The target is a carrier domain-containing protein from Zoogloea.

Target sequence: MEALCAVLARAMEVTPELIGAETEFRKLGTWDSFAALALIYGIEERFGVLIGYGMLNTTVTVADLMALIESGRR

Starting antibody Fv: VH: QVQLVQSGAEVKKPGSSVKVSCKASGGTSKKYRISWVRQAPGQGLEWMGWIFRLFRPTNYAQKFQGRVIITADESSNTAYMELNSLKSEDTAVYYCAKETSSNRGLVTSEPKEIKIIWGQGTMVTVSS VL: DIVLTQTPLSLPVSLGDQASISCRSSQSLLDDDGDDNLHWYLQKPGQSPKLLIYKASNRASGVPDRFSGSGSGTDFTLKISRVEAEDLGVYFCSQNDGLLGTTFGAGTKLELK

This is the structural model for those sequences.
């Protein structure tokens, strides 16, 4: 969880204190297409899981995204 | 206005290496990608690879895998492309290109705008 | 790997003519967002390439409305309704889905008869 929040904060170019498990990250003001691309690359680098845009779009909160990552590592 | 400035022309011998720089002026965001594309005289465009400035992942064209190294300076807006084991067929103009995305709608209602700016090109001549 | 095939490779025109350039992809370029990741560039002699059309049919900023793109999936067309002198050069199609590598077509040289 902490590692994912750090990746997301970096992709969004915001401080990690703005990101928590219940954060709806696509509603943050710095969300854009390259934030999404950076997040996809950051997740692959940190967790070894490649999620595509389609799977990313199924998530609402950071917790949802963490669950998706955990399922892909299996 | 954002501008990409590349390092100057180089003349190299076969078997040597070249490292071309690409500096982006302006802008504070690291949410961009630098691509490297070359063009041999009278030929088309050939994609070599890219580096995404944020997290700095790289992706290389299969043809150049093992010969090309693309890097970016942590503290500046400068990317580099190094091509090793040069051959005469590597004689080309080498371009960098900066791509940023729109502020809107990656996955939703409107087409995602692509904004791309090209550097001026760097001529690399490989001759004995 | 995705292959982009442009036709024709050379297109002689007179000023004021309509021009049409085709790009065919070996695989569908339609992504799961519903966008066709096919783009068109113009490279004038001695210059860097310039983006004309992104996502098959959307004109880049500053591109005149005489340029239009169409097509979806594997077959794409760039049209110039009335060719002007500044339109001469080499046109490239390109694919880039944002995750994987980029491919360019071989180019179409638009030149005076």

Each chain is numbered sequentially, with H: and L: marking the antibody's heavy and light chains and target residues left unprefixed. All structures and outcomes here are predictions from a model, untested in the laboratory.

## Variant 1: H:Y32L, H:R33G, L:D97T

What happens when H:Y32L and H:R33G in CDR-H1 join L:D97T in CDR-L3? The variant ranks lower, so the starting design remains the incumbent, the best so far. Originally H:R33 only grazes Y41, L:D97 grazes Y53, and H:Y32 has no stable target contact. The mutant cannot be placed reliably on the target, and those faint contacts do not reveal why.

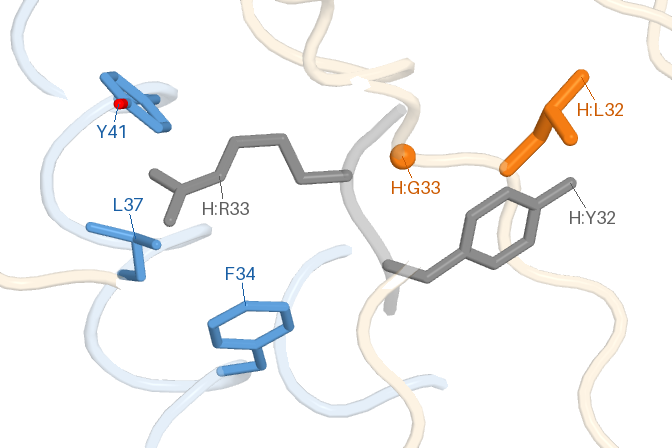
H:R33G and H:Y32L overlaid on the earlier pose near F34, L37 and Y41, with old side chains gray, new ones orange and target residues blue. These views use one predicted model apiece and draw its polar contacts as dashes; the description keeps to bonds found in a majority of the models.

## Variant 2: H:E99K

How does a charge reversal in CDR-H3, H:E99K, fare? It is computed to be unfavorable and is dropped. The glutamate has no lasting target contact, yet lysine leaves the binding geometry uncertain. An indirect effect on loop shape is possible.

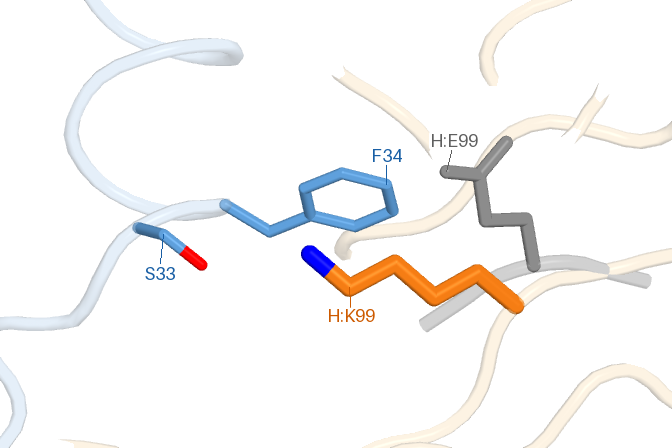
H:E99K overlaid on the earlier pose, beside target S33 and F34.

## Variant 3: H:S29G

Does removing a small CDR-H1 side chain with H:S29G matter? The ranking hardly moves, and the incumbent stays. Serine only brushes E13 and glycine makes no consistent contact, so there seems little to lose in this pose.

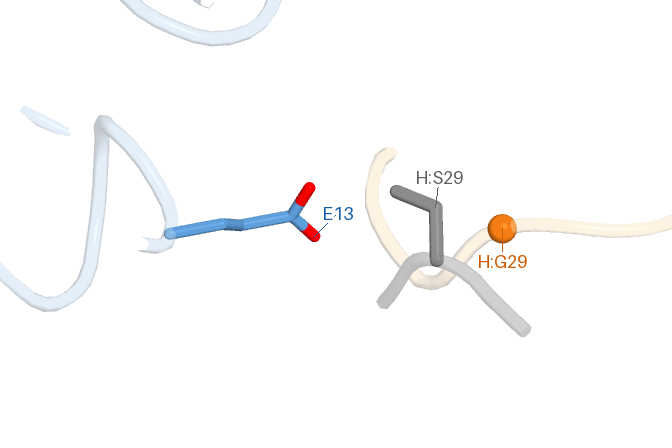
H:S29G beside target E13.

## Variant 4: H:K31R, H:F55Y, H:T108S

What comes of three conservative mutations, H:K31R in CDR-H1, H:F55Y in CDR-H2 and H:T108S in CDR-H3? Together they rank higher, and this variant becomes the incumbent.

Like the lysine, H:R31 forms a salt bridge with D32 and lies against F34. Its broader guanidinium group suits additional hydrogen bonds, and it now bonds to the A11 and T30 backbones while touching E13 and A35. H:F55 rests against V7, R10, A38 and G42, whereas H:Y55 meets the helical residues Y41, G42 and E45. H:108 has no stable contact in either form.

The pose also shifts: H:R33 gains F34, while H:F52 loses Y41, H:S101 loses F34 and H:L106 loses S33. No single mutation can take the credit.

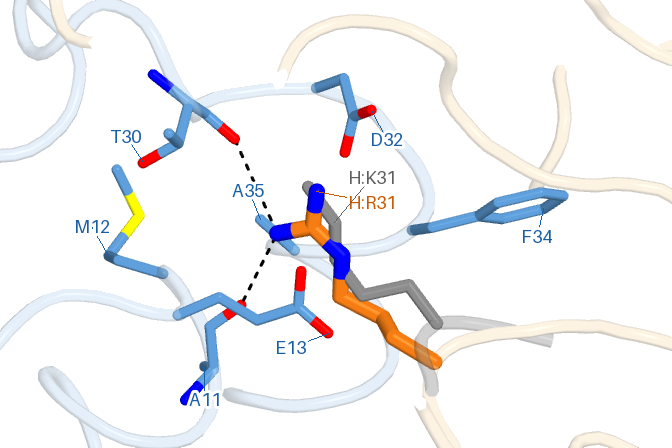
H:K31R among target A11, M12, E13, T30, D32, F34 and A35.

## Variant 5: L:G98V

What does adding a branched side chain to CDR-L3 with L:G98V do? It is computed to be about neutral and is not kept. Valine settles against S33, F34 and L37, which glycine only skims, but closer packing need not raise a design's rank.

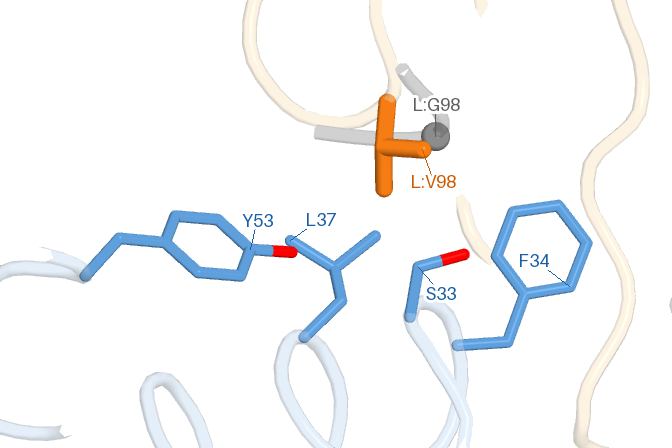
L:G98V with target S33, F34, L37 and Y53.

## Variant 6: L:N37H

Does L:N37H in CDR-L1 change the picture? The variant ranks about level with the incumbent, which stays. Neither asparagine nor histidine engages the target steadily, consistent with a position outside the interface.

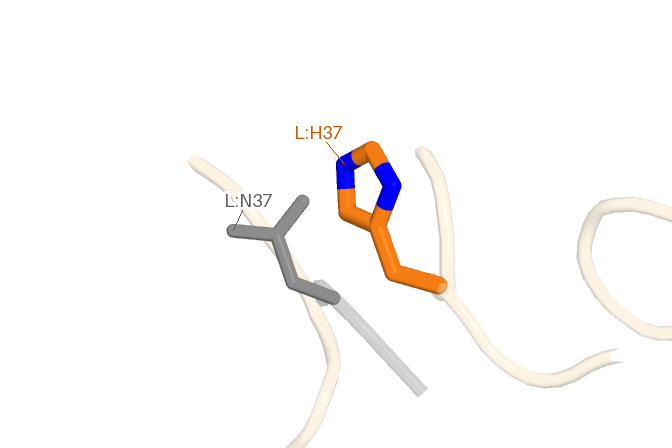
L:N37H, with no target residue near enough to draw.

## Variant 7: H:R31K, L:G98P

What if H:R31K restores the CDR-H1 lysine while L:G98P puts proline in CDR-L3? The pair is expected to make little difference, and neither is carried forward. Lysine keeps the A11 backbone bond and the contact with F34, loses the T30 bond, and moves its salt bridge from D32 to E13. Proline leans on S33. Arginine's exact network therefore looks dispensable, unless the two mutations offset each other.

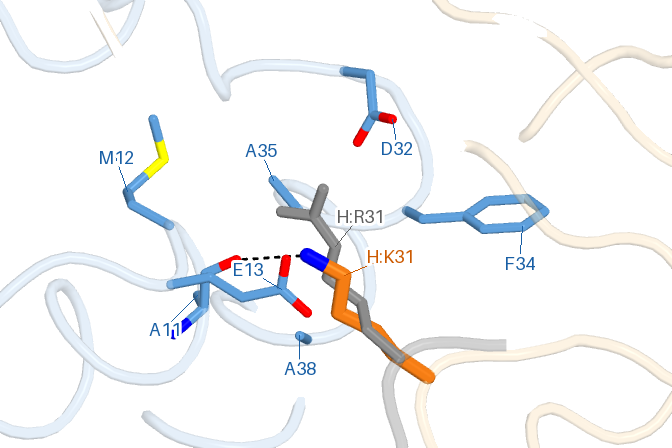
H:R31K among target A11, M12, E13, D32, F34, A35 and A38.

## Variant 8: H:E99S, H:K112Q

How does CDR-H3 respond to losing two charges through H:E99S and H:K112Q? The variant ranks lower and is set aside. In the incumbent's pose, H:E99 lies against F34 and H:K112 hydrogen-bonds to the G29 backbone. The shorter serine scarcely reaches F34, and glutamine holds no contact. H:R31 also loses its A11 bond. New contacts from H:K30 to E13 and H:L54 to A38 apparently fail to compensate, and either mutation could be responsible.

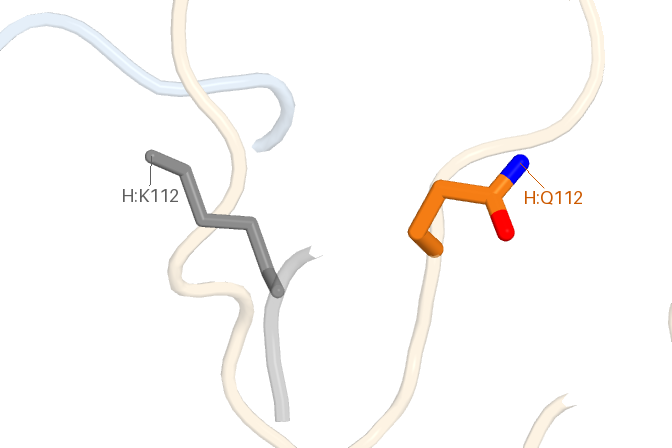
H:K112Q, with the old binder overlaid on the new pose and no target residue within drawing range.

## Variant 9: H:R31E, L:G98Q

What follows from pairing H:R31E in CDR-H1 with L:G98Q in CDR-L3? The combination is expected to hurt, so the incumbent holds. Glutamate gives up arginine's contacts and puts a negative charge beside E13, while H:R33 loses F34. Glutamine gains a hydrogen bond to S33, and H:R104 a salt bridge to D32. Repulsion at this acidic patch is a plausible cause, though H:R31E is not tried alone.

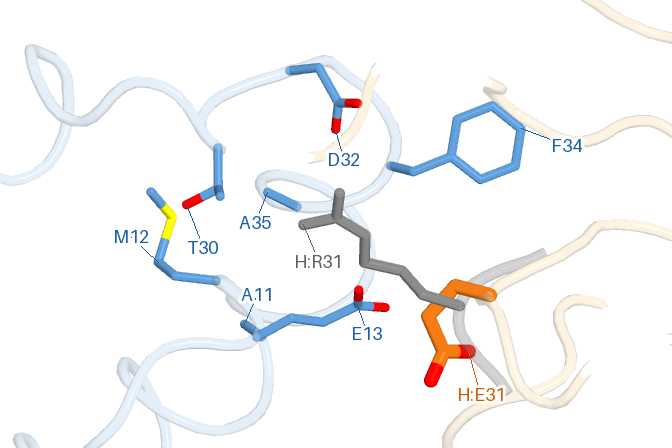
H:R31E among target A11, M12, E13, T30, D32, F34 and A35.

## Variant 10: H:T100S, H:L106I

Do two subtle CDR-H3 mutations, H:T100S and H:L106I, register? They are computed to be favorable, and both enter the incumbent. Where H:L106 only grazes G29, isoleucine nestles against the hydrophobic V14, L18 and L28, and its backbone hydrogen-bonds to that of G29. H:100 remains at the fringe of F34. Elsewhere, H:L54 gains A38 and H:S101 regains F34. Improved nonpolar packing may explain the gain, but the two mutations cannot be separated.

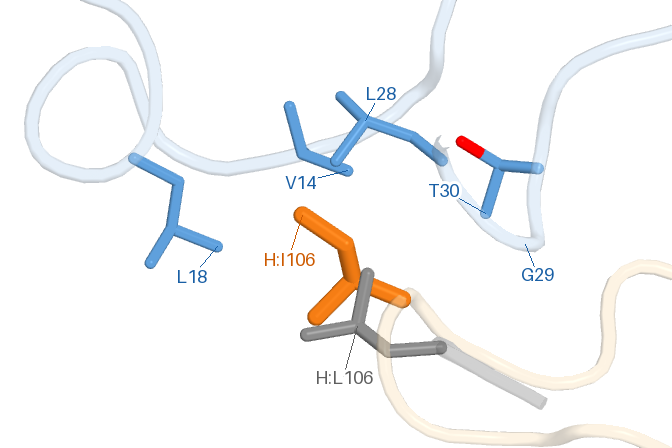
H:L106I with target V14, L18, L28, G29 and T30.

## Variant 11: H:L54N

What is the effect of H:L54N, a polar replacement of similar size in CDR-H2? It ranks far lower, and leucine stays. Leucine sits against the methyl group of A38, while the asparagine variant has no dependable placement. This helical surface probably favors a nonpolar partner, since burying an amide is costly without hydrogen bonds to replace water.

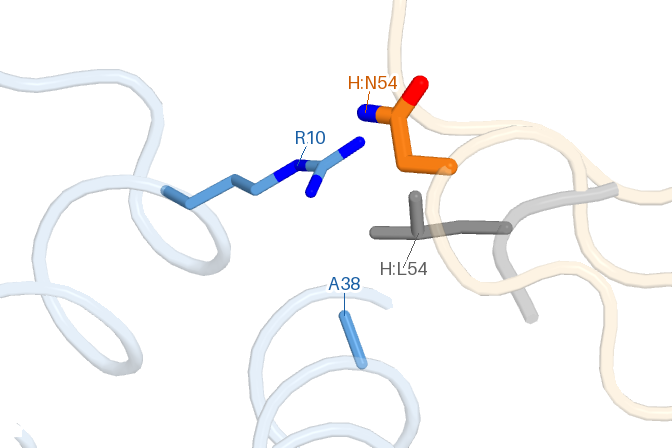
H:L54N near target R10 and A38.

## Variant 12: H:Y32P, L:D33E, L:D97Q

Where do H:Y32P in CDR-H1, L:D33E in CDR-L1 and L:D97Q in CDR-L3 lead? They are computed to be strongly unfavorable, and none is kept. Of the original residues only L:D97 touches the target, faintly at S33, and the mutant's pose is unresolved. Proline might distort CDR-H1, but the contacts offer no explanation.

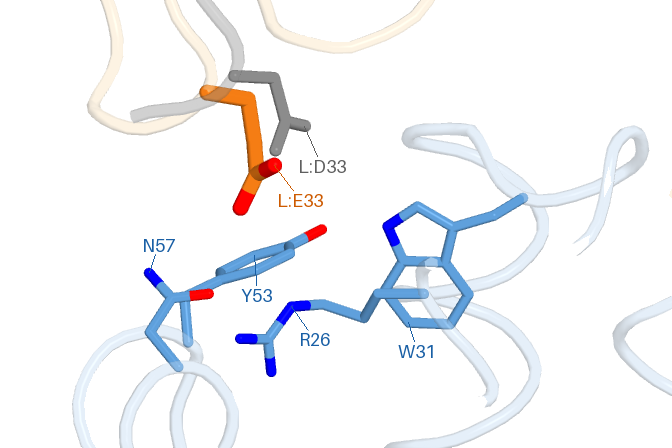
L:D33E with target R26, W31, Y53 and N57.

## Variant 13: H:S29T, H:Y32L, H:G105N

How about H:S29T and H:Y32L in CDR-H1, with H:G105N in CDR-H3? This set ranks lower, leaving the incumbent in place. Threonine preserves the hydrogen bond that H:S29 now makes to E13, and H:32 still lacks a stable contact. H:105 moves from skimming G29 and T30 to skimming N57.

As the pose shifts, H:E99 loses F34, H:I106 loses its G29 bond and L:L99 loses S33, perhaps outweighing new contacts with E13 and R10. Every variant replacing H:Y32 has ranked lower, which hints at a structural role, although other mutations always accompany it.

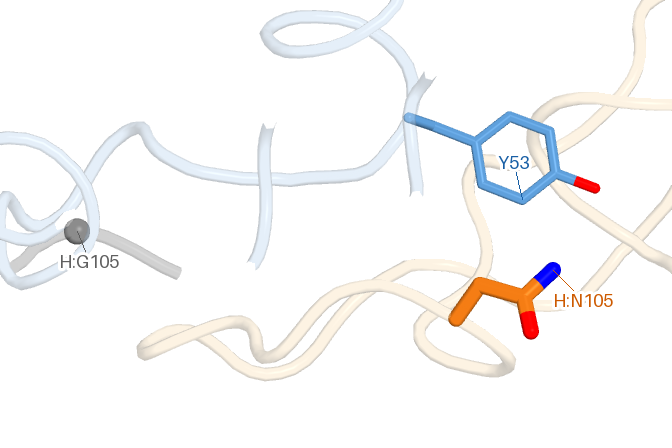
H:G105N near target Y53, with the old binder overlaid on the new pose.

## Variant 14: H:R31I

What happens when H:R31I trades a charged CDR-H1 side chain for a hydrophobic one? The mutation is expected to help and joins the incumbent. Isoleucine stays against E13 and F34 but gives up the D32 salt bridge and the bonds to A11 and T30. Meanwhile H:R104 gains a salt bridge to E13, H:L54 moves from A38 to R10, and H:I106 loses its G29 bond.

H:31 evidently does not require positive charge. Lysine, arginine and isoleucine all cover F34, while glutamate does not, which suggests that packing without repelling E13 is what counts.

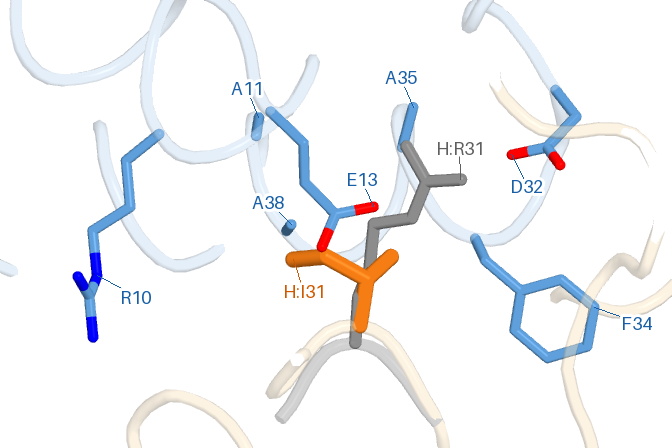
H:R31I among target R10, A11, E13, D32, F34, A35 and A38.

## Variant 15: H:F52L, H:S101D, L:L99F

How do H:F52L in CDR-H2, H:S101D in CDR-H3 and L:L99F in CDR-L3 fare together? They rank far below the incumbent and are discarded. H:L52 retains L37 and A38 but loses the aromatic ring's contact with F34. H:S101 hydrogen-bonds to D32, whereas aspartate presses a like charge against it. L:F99 keeps L37 and Y53 and exchanges S33 for I40. Repulsion and lost aromatic packing are both plausible causes, with neither isolated.

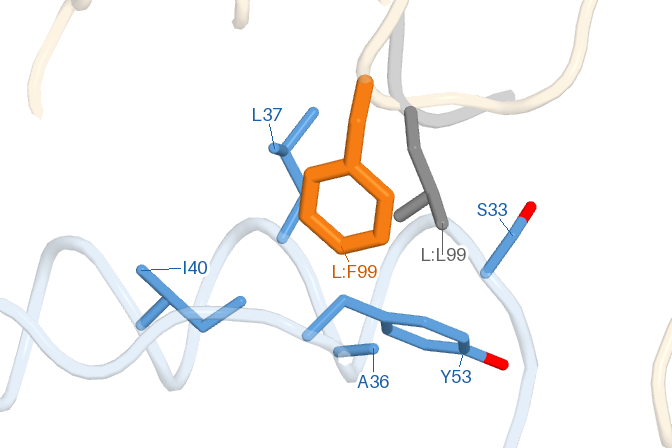
L:L99F with target S33, A36, L37, I40 and Y53.

## Variant 16: H:S100D

What does H:S100D in CDR-H3 do on its own? It is expected to hurt badly, so serine stays. Both residues merely brush F34, and L:L99 loses its contact with S33. That hardly explains so large a drop. A carboxylate may disturb the loop or be unwelcome near the target's acidic patch.

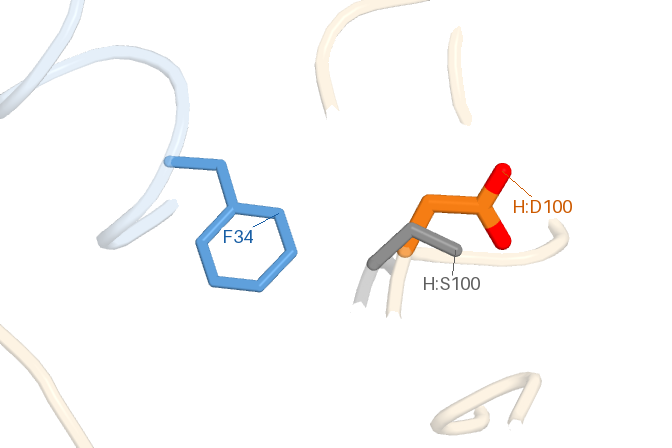
H:S100D beside target F34.

## The resulting design

The best design is variant 14, which carries H:K31I, H:F55Y, H:T100S, H:L106I and H:T108S with an unchanged light chain. It ranks far higher than the start, and its interface is predicted with moderate confidence.

Final sequence: VH: QVQLVQSGAEVKKPGSSVKVSCKASGGTSKIYRISWVRQAPGQGLEWMGWIFRLYRPTNYAQKFQGRVIITADESSNTAYMELNSLKSEDTAVYYCAKESSSNRGIVSSEPKEIKIIWGQGTMVTVSS VL: DIVLTQTPLSLPVSLGDQASISCRSSQSLLDDDGDDNLHWYLQKPGQSPKLLIYKASNRASGVPDRFSGSGSGTDFTLKISRVEAEDLGVYFCSQNDGLLGTTFGAGTKLELK

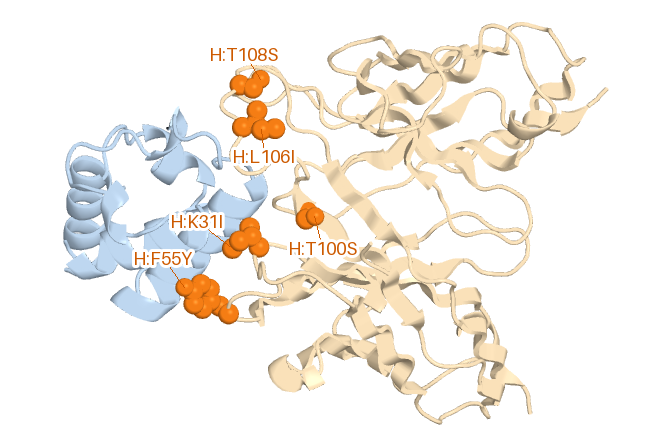
The whole final complex, with the target pale blue, the binder pale orange and side chains that differ from the start as orange spheres.

The predictions favor nonpolar cover for the target's helical face. H:I31 and aromatic H:F52 meet F34, flanked by H:R33 and H:E99, and H:F52 extends over L37 and A38. H:Y55 and H:P57 lie against Y41, H:L54 against R10, and L:L99 across S33, L37 and Y53. Single mutations most directly support hydrophobic side chains at H:31 and H:54. H:I106 arrives in a favorable pair, but its contacts do not persist in the final interface.

Along the target's acidic loops, the predictions favor hydrogen-bond donors and positive charges: H:S29 at E13, H:S101 at D32, H:R104 bridging both, and H:K112 at the G29 backbone.

They weigh most clearly against asparagine at H:54 and aspartate at H:100, and also against lysine at H:99 in the starting design. Less certainly, because the evidence comes from combined mutations, they disfavor acidic residues at H:31 or H:101, shrinking H:F52 and replacing H:Y32.